Designing a minibinder against a Parcubacteria GxxExxY protein

A site built from strands, helices and loops poses a mixed chemical problem. Exposed backbone needs hydrogen-bond partners, hydrophobic side chains need cover, and the charged groups between them must be paired or left in water. The target here, a GxxExxY protein from the Parcubacteria group, presented such a site to a 66-residue minibinder.

Target sequence: MSIQKKALRMTTNKTDAKILHPELSFAIVGACFDVHNELGRFAREKQYADALEERFRADGLRYVREFRLGDSRNVVDFLVEEKIILELKTVRFLTTSYFRQIQNYLQQARVDLGLLINFSDIALQPRRILRISDSHSQSFVDSPGSHSDPFVDSDGPIRI

Starting binder: MKLSEDKIKSISFDPYLDENGNLVVIAYVQLKDTDDEEEIKKVVIEEMKKDGIDIDKSFEIFIYLK

The two are predicted to dock like this:
């Protein structure tokens, strides 16, 4: 018997805003909260990943742990349901470089949503990172004078 | 949070801008001992005010309960 998880919505005003993968991200974040409550904030990153993997299996989520991005040396901690990249950290604070790294991973994997979770936080603060559209990015990147080299698309995006 | 220690274990907020520039706020709420939806919504509003989030602006709030 699975524990029922609840989601509530409230709107201060009508908006066109949408949340990517709301049910899946809710399940992932719920597992992260459970693991954080169980292990506390001073475990090693591998211990959080091991506990999360166990919970993903118990919740019936499909995932790949340590998913390699094509031929690159880049490995993400989890790809969940082929839809969300999950990156775990055990750092004092999150830096801009971590956010940029995940944005690059999303582009390579052609995945629209990343979740960045720092288990060293006293209260877990999940962060959503959205993929920047390739066609939109190309429009702005083609400005003259930005780079000496022409835009070069690699031999295709990294397959998931 | 201390404000809801009898009923709510923790609240965290993830404000972000969507693809159209609209503010979206996700509230992650861990419960201890309540299922009163209106009370949860009130606590989330009060915590947003304390964190300096302007509740008079137009945005969408999603409250994930665990």
């Amino acid at each position: 018997m699975s524990i029922q998880k609840k989601a509530l919505r409230m709107t201060t005003n009508k908006t066109d805003a949408k949340i990517l993968h709301p049910e899946l991200s809710f399940a992932i974040v719920g597992a992260c909260f459970d693991v954080h409550n169980e292990l506390g904030r001073f475990a090693r990153e591998k211990q959080y990943a091991d506990a999360l993997e166990e919970r993903f299996r118990a919740d019936g989520l499909r995932y790949v742990r340590e998913f390699r991005l094509g031929d690159s040396r880049n490995v993400v901690d989890f790809l969940v349901e082929e839809k969300i990249i999950l990156e775990l950290k055990t750092v004092r604070f999150l830096t801009t470089s971590y956010f940029r790294q995940i944005q690059n991973y999303l582009q390579q994997a052609r995945v629209d949503l990343g979740l960045l979770i720092n288990f060293s936080d006293i209260a877990l603060q999940p962060r959503r990172i959205l993929r920047i559209s390739d066609s939109h990015s190309q429009s702005f990147v083609d400005s003259p004078g930005s780079h000496s080299d022409p835009f070069v698309d690699s031999d295709g995006p990294i397959r998931i | 949070m201390k404000l809801s220690e009898d009923k709510i274990k923790s609240i965290s907020f993830d404000p972000y801008l969507d693809e159209n520039g609209n503010l979206v706020v996700i509230a992650y709420v861990q419960l201890k001992d309540t299922d009163d939806e209106e009370e949860i919504k009130k606590v989330v509003i009060e915590e947003m005010k304390k964190d300096g989030i302007d509740i008079d602006k137009s945005f969408e709030i999603f409250i994930y309960l665990k």

Every structure here was computed, and every effect on binding was a prediction drawn from how a model rated the interface, with nothing measured. Each round made a mutation in the parent, the best design up to that point, and only a variant that scored above the parent replaced it.

1. L65->I moved a side-chain branch closer to the backbone in the binder's third strand. The leucine had lain against target K6 and L8, with a main-chain hydrogen bond to K6. The variant scored about level with the parent and was not kept. The model could not place it with confidence, so whether isoleucine preserved those contacts remained unknown.

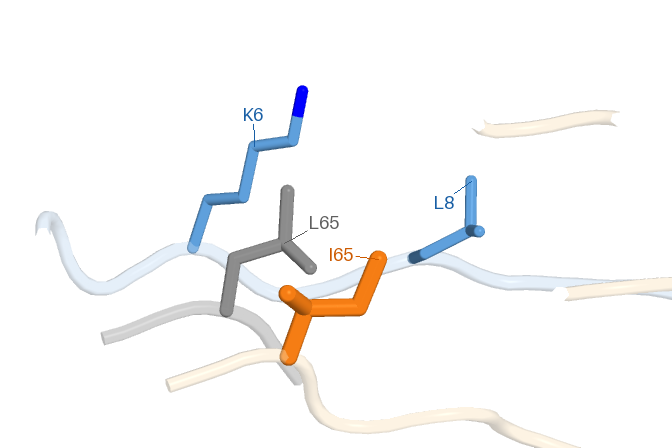
L65->I beside target K6 and L8, with the old side chain in gray, the new one in orange and target residues in blue. In every panel, a dashed line is a polar contact in that particular model; a bond that most other predictions lack is treated as absent in the text.

2. In the binder's second strand, Y28 covered a hydrophobic patch formed by target V29, F33 and P126. Y28->M scored below the parent, and tyrosine stayed. No reliable bound arrangement emerged, but a broad, rigid ring may have suited that patch better than a thin, flexible chain.

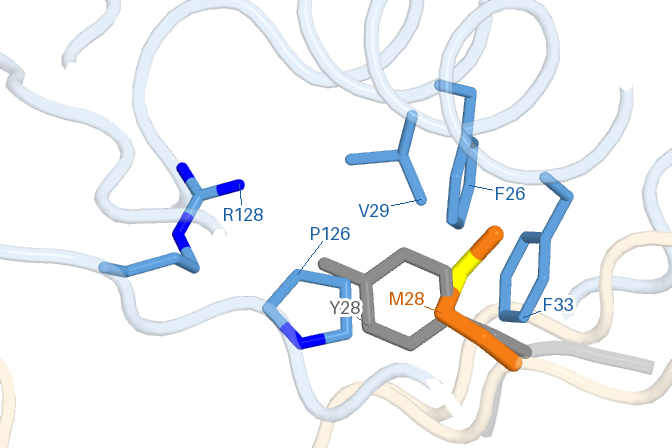
Y28->M with target F26, V29, F33, P126 and R128.

3. F59->T put a small polar residue in the third strand, where phenylalanine had rested on target T12 and hydrogen-bonded to it through the backbone. The result fell below the parent. Its placement was uncertain. Since threonine offers the same backbone groups, the loss plausibly came from removing the ring, which may have helped hold the strand in position.

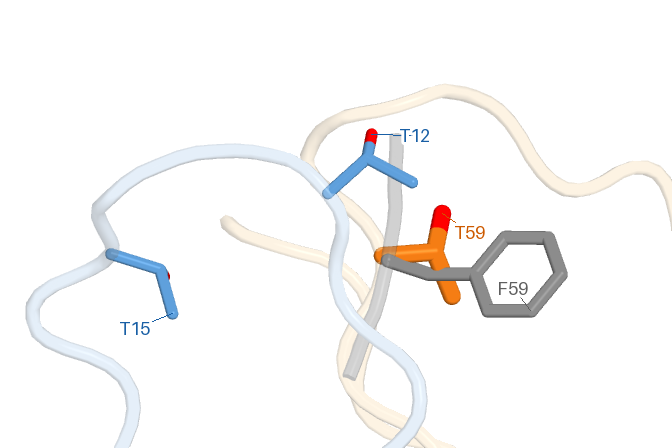
F59->T near target T12 and T15.

4. Binder L17, in the first strand, only grazed target L130, and L17->W enlarged it considerably. The score was essentially unchanged, so leucine was retained. Tryptophan reached target F140, while binder P15 gained contact with target F151. These additions near the target's C-terminus may have been too peripheral to matter.

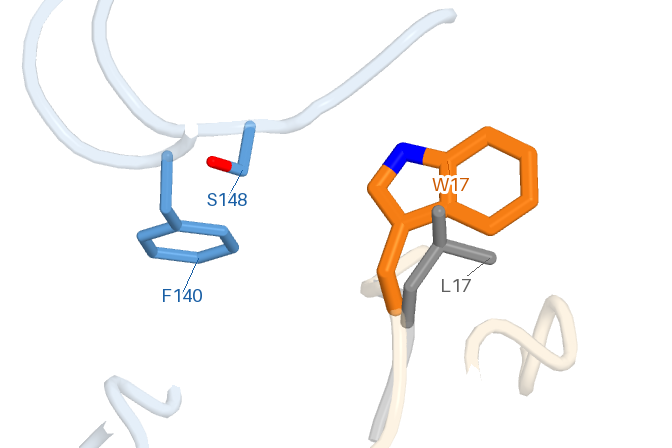
L17->W with target F140 and S148, the old binder overlaid on the new pose.

5. L65->M tried an unbranched chain in place of the leucine lying against target K6 and L8. It scored on a par with the parent, which stayed. Methionine kept both the packing and the main-chain bond to K6. Together with the isoleucine result, this suggested that the position tolerated different hydrophobic shapes of similar size.

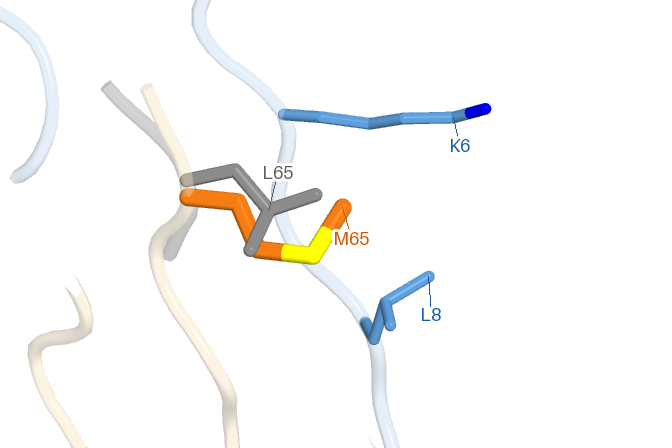
L65->M beside target K6 and L8.

6. Third-strand I61 of the binder paired its backbone with target M10 and also touched that residue through packing. Shortening it by I61->V left the score about where it was, and the mutation was set aside. Valine preserved both interactions, so isoleucine's extra carbon apparently contributed little.

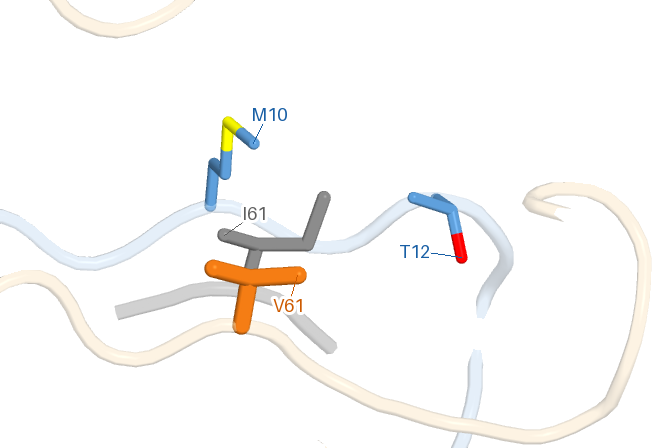
I61->V with target M10 and T12.

7. I45->Y introduced an aromatic ring into the binder's helix, where isoleucine had leaned on target M10. The variant scored neither clearly above nor below the parent and was not adopted. Tyrosine met the same methionine, and its added bulk and hydroxyl seemed to find nothing further to do.

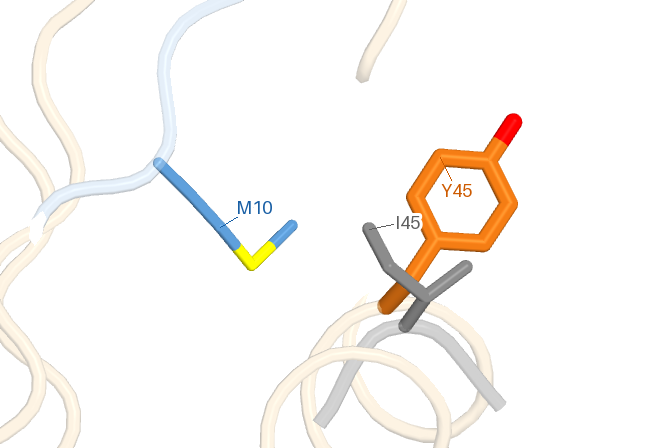
I45->Y beside target M10.

8. D18->T removed a negative charge from the first strand, at a position in only faint contact with target A17 and K18. This design scored below the parent and was dropped. With no dependable pose, the cause stayed open. Aspartate might have been favored by the nearby target lysine, or might have supported the binder's own local shape.

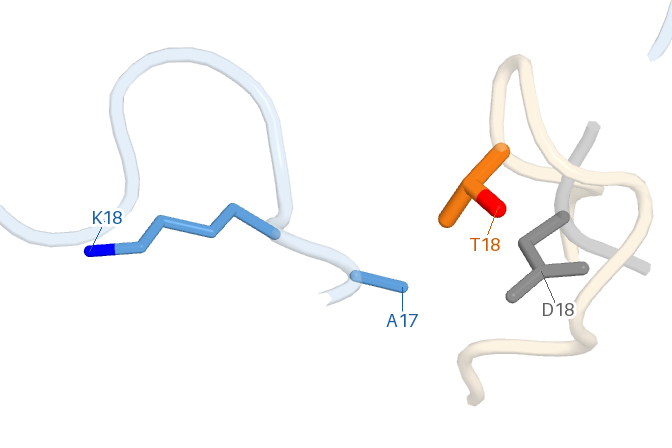
D18->T near target A17 and K18.

9. I55, in a binder loop, just brushed target T12. I55->P scored above the parent and was carried forward. Proline was no more engaged with that threonine, but elsewhere binder Y64 gained a hydrogen bond to the backbone of target F26. The local contacts did not explain the gain. Because proline restricts backbone rotation, it may have steadied the loop leading into the third strand.

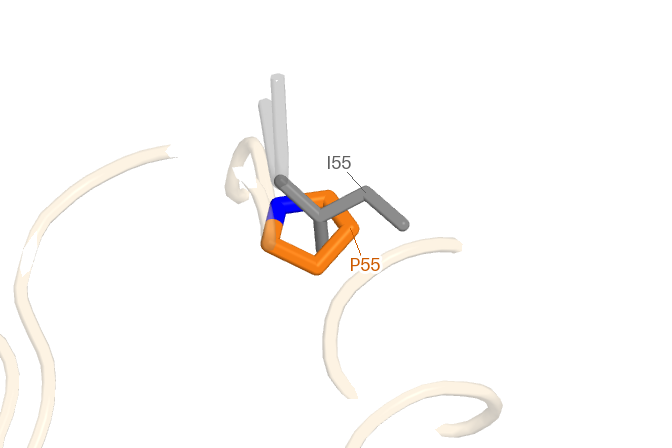
I55->P with the old binder overlaid on the new pose and no target residue near enough to draw.

10. Q30->Y replaced a second-strand glutamine that lay against target F33 and hydrogen-bonded to target N37. The variant landed far below the parent, so glutamine remained. The model gave it no trustworthy placement. A flexible chain ending in an amide can serve both a hydrophobic neighbor and a polar one, and tyrosine was perhaps too large and stiff to do the same.

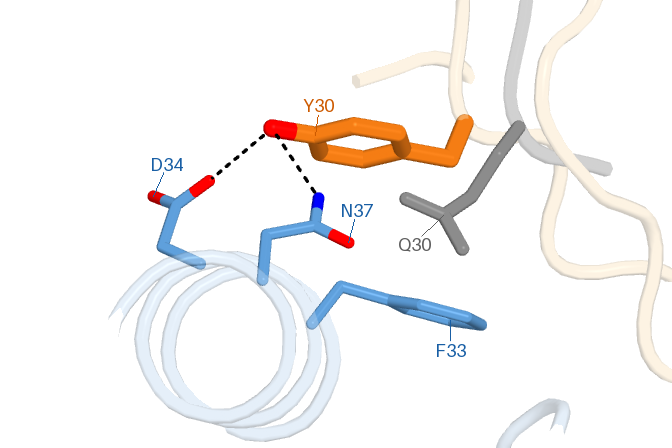
Q30->Y with target F33, D34 and N37.

11. S12->T added a methyl group in the binder's first strand. The serine had hydrogen-bonded to the backbone of target L124 and touched target Q125. This variant scored far above the parent and took its place. Threonine kept the hydrogen bond while fitting against target A123, L124 and Q125, and the backbone of binder F13 gained a bond to Q125. Farther away, binder I61 gained main-chain pairing with target M10, and binder E60 traded contact with target R9 for target T11. The likely advantage was more packing with the hydroxyl preserved, helped by threonine's preference for strands.

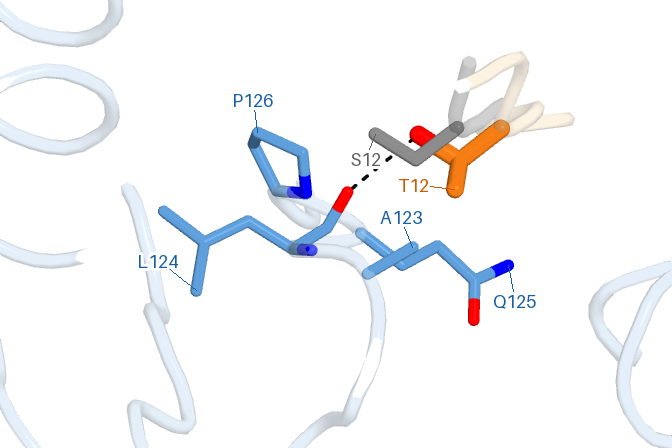
S12->T against target A123, L124, Q125 and P126.

12. E60->K reversed a charge in the third strand, where glutamate had contacted target T11 and I19. The score dropped below the parent's, and glutamate was kept. The binder shifted, with K60 touching target N13 and bonding through its backbone to target T12 and N13. Binder I26 and Y28 now met target F26, and binder E37 met target R9. In exchange, I26 left target I19, binder F59 left target T12, and binder I61 lost its pairing with target M10. Positive charge beside this lysine- and arginine-rich stretch of the target may have upset the strand alignment.

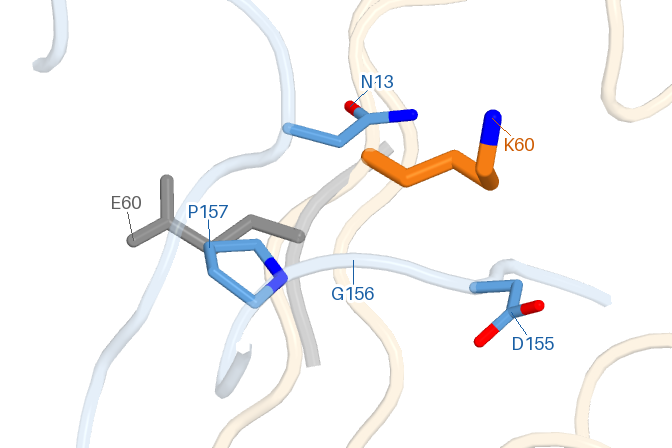
E60->K with target N13, D155, G156 and P157, the old binder overlaid on the new pose.

13. Binder L23, in the second strand, made only glancing contact with target V141. With L23->P the design rose above the parent and became the new one. Proline had no consistent contact with the target, so the interface offered no direct explanation. An effect on the binder's own conformation was one possibility.

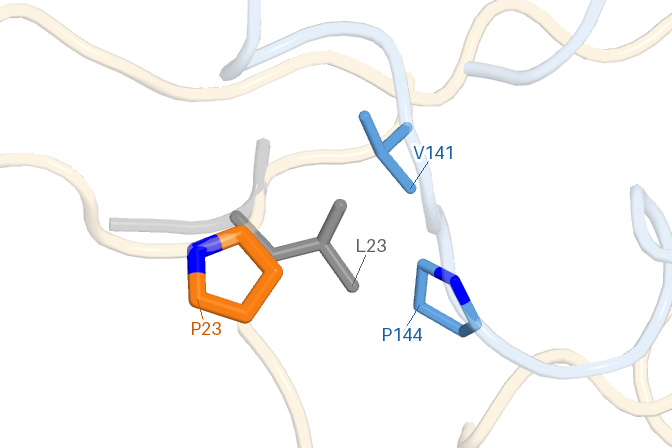
L23->P near target V141 and P144.

14. E37->K swapped an acid for a base in the binder's helix, at a position lightly touching target L8 and M10. It scored far below the parent and was discarded. Lysine settled against L8, the binder moved on the target, and binder E60 gained contact with target R9. These changes hardly accounted for so large a loss. Repulsion from the target's basic N-terminal segment, or disturbed charge pairing within the helix, could have contributed.

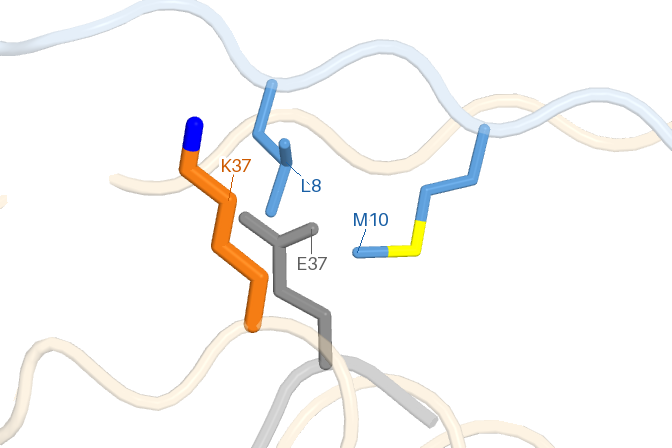
E37->K beside target L8 and M10.

15. F62->W enlarged a third-strand ring that had rested against target R9 and F26. The variant came out above the parent and was carried forward. Tryptophan kept F26 and, in place of R9, reached target I19, P22 and S25. Binder Y16 gained a hydrogen bond to target R128 and binder D18 to the backbone of target K18, while binder K66 lost its packing against target D34. The broader indole probably covered the target's helix and adjoining loop more fully.

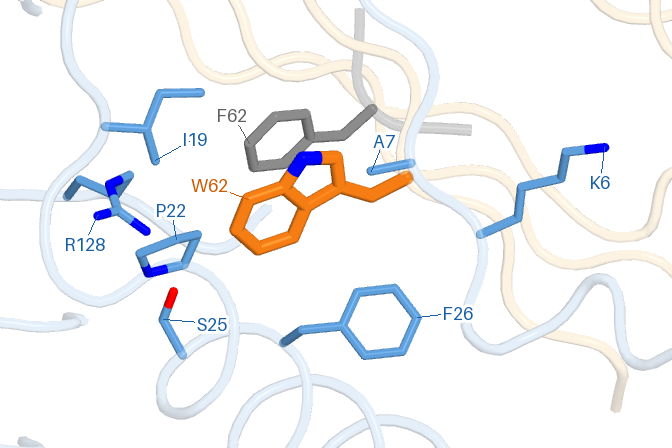
F62->W among target K6, A7, I19, P22, S25, F26 and R128.

16. I63->V trimmed the next residue along the binder's strand, an isoleucine in contact with target L8. The two designs scored about the same, and the parent stood. Valine still touched L8 and also paired with its backbone. Binder P15 gained a backbone hydrogen bond to target R127, but binder D18 lost its bond to target K18, so gains and losses may have roughly cancelled.

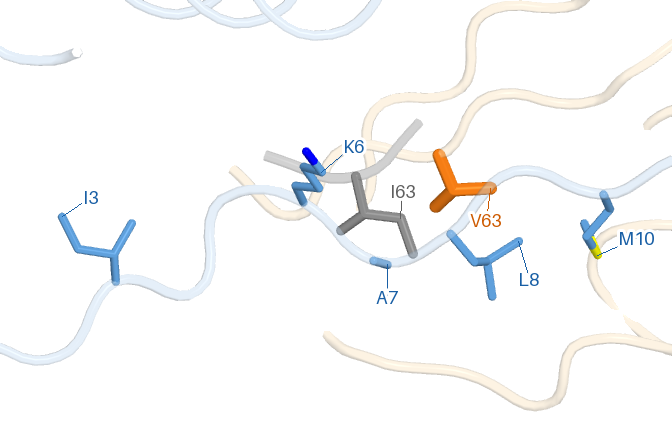
I63->V with target I3, K6, A7, L8 and M10.

17. K66->D reversed the side-chain charge of the binder's C-terminal residue, which had formed a salt bridge with target D34. The score held about level, and lysine stayed. Aspartate hydrogen-bonded to target N37 instead. A mobile chain end could plausibly exchange one polar partner for another at little cost.

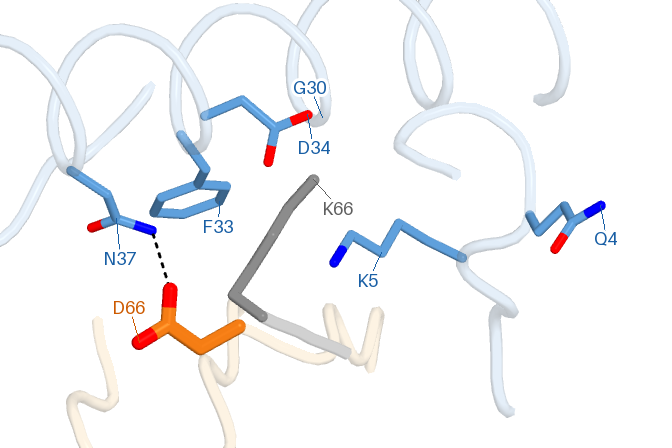
K66->D with target Q4, K5, G30, F33, D34 and N37.

The best design combined S12->T, L23->P, I55->P and F62->W. It scored far above the starting binder, and its interface was predicted with confidence.

Final binder: MKLSEDKIKSITFDPYLDENGNPVVIAYVQLKDTDDEEEIKKVVIEEMKKDGIDPDKSFEIWIYLK

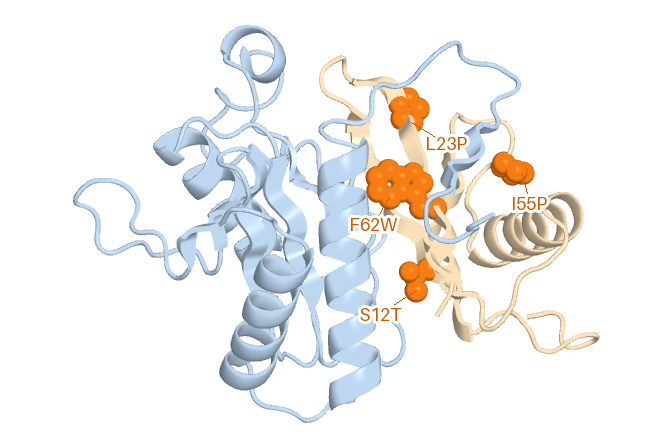
The final complex, with the target in pale blue, the binder in pale orange and the side chains that differ from the start as orange spheres.

On the binder's first strand, the predictions favored a small, branched hydroxyl side chain at position 12, where threonine both hydrogen-bonded to and fitted the target's A123 to Q125 loop. Binder D14 and Y16 continued that contact along target R127, R128 and L130, although neither was varied. Against the target's helix, they favored large aromatics at binder positions 28 and 62, with tyrosine over target V29 and F33 and tryptophan over target P22, S25 and F26. At position 30 they preferred a slender amide able to reach target N37.

Along the target's N-terminal strand, the modelled interface used backbone pairing and hydrophobic cover of L8 and M10, and binder positions 45, 61, 63 and 65 tolerated the largely hydrophobic replacements tried. Position 66 accepted either charge. Proline was favored at positions 23 and 55, possibly for the binder's own shape. The predictions argued against lysine in place of binder E37 or E60, threonine in place of D18 or F59, methionine in place of Y28, and a bulky tyrosine at position 30.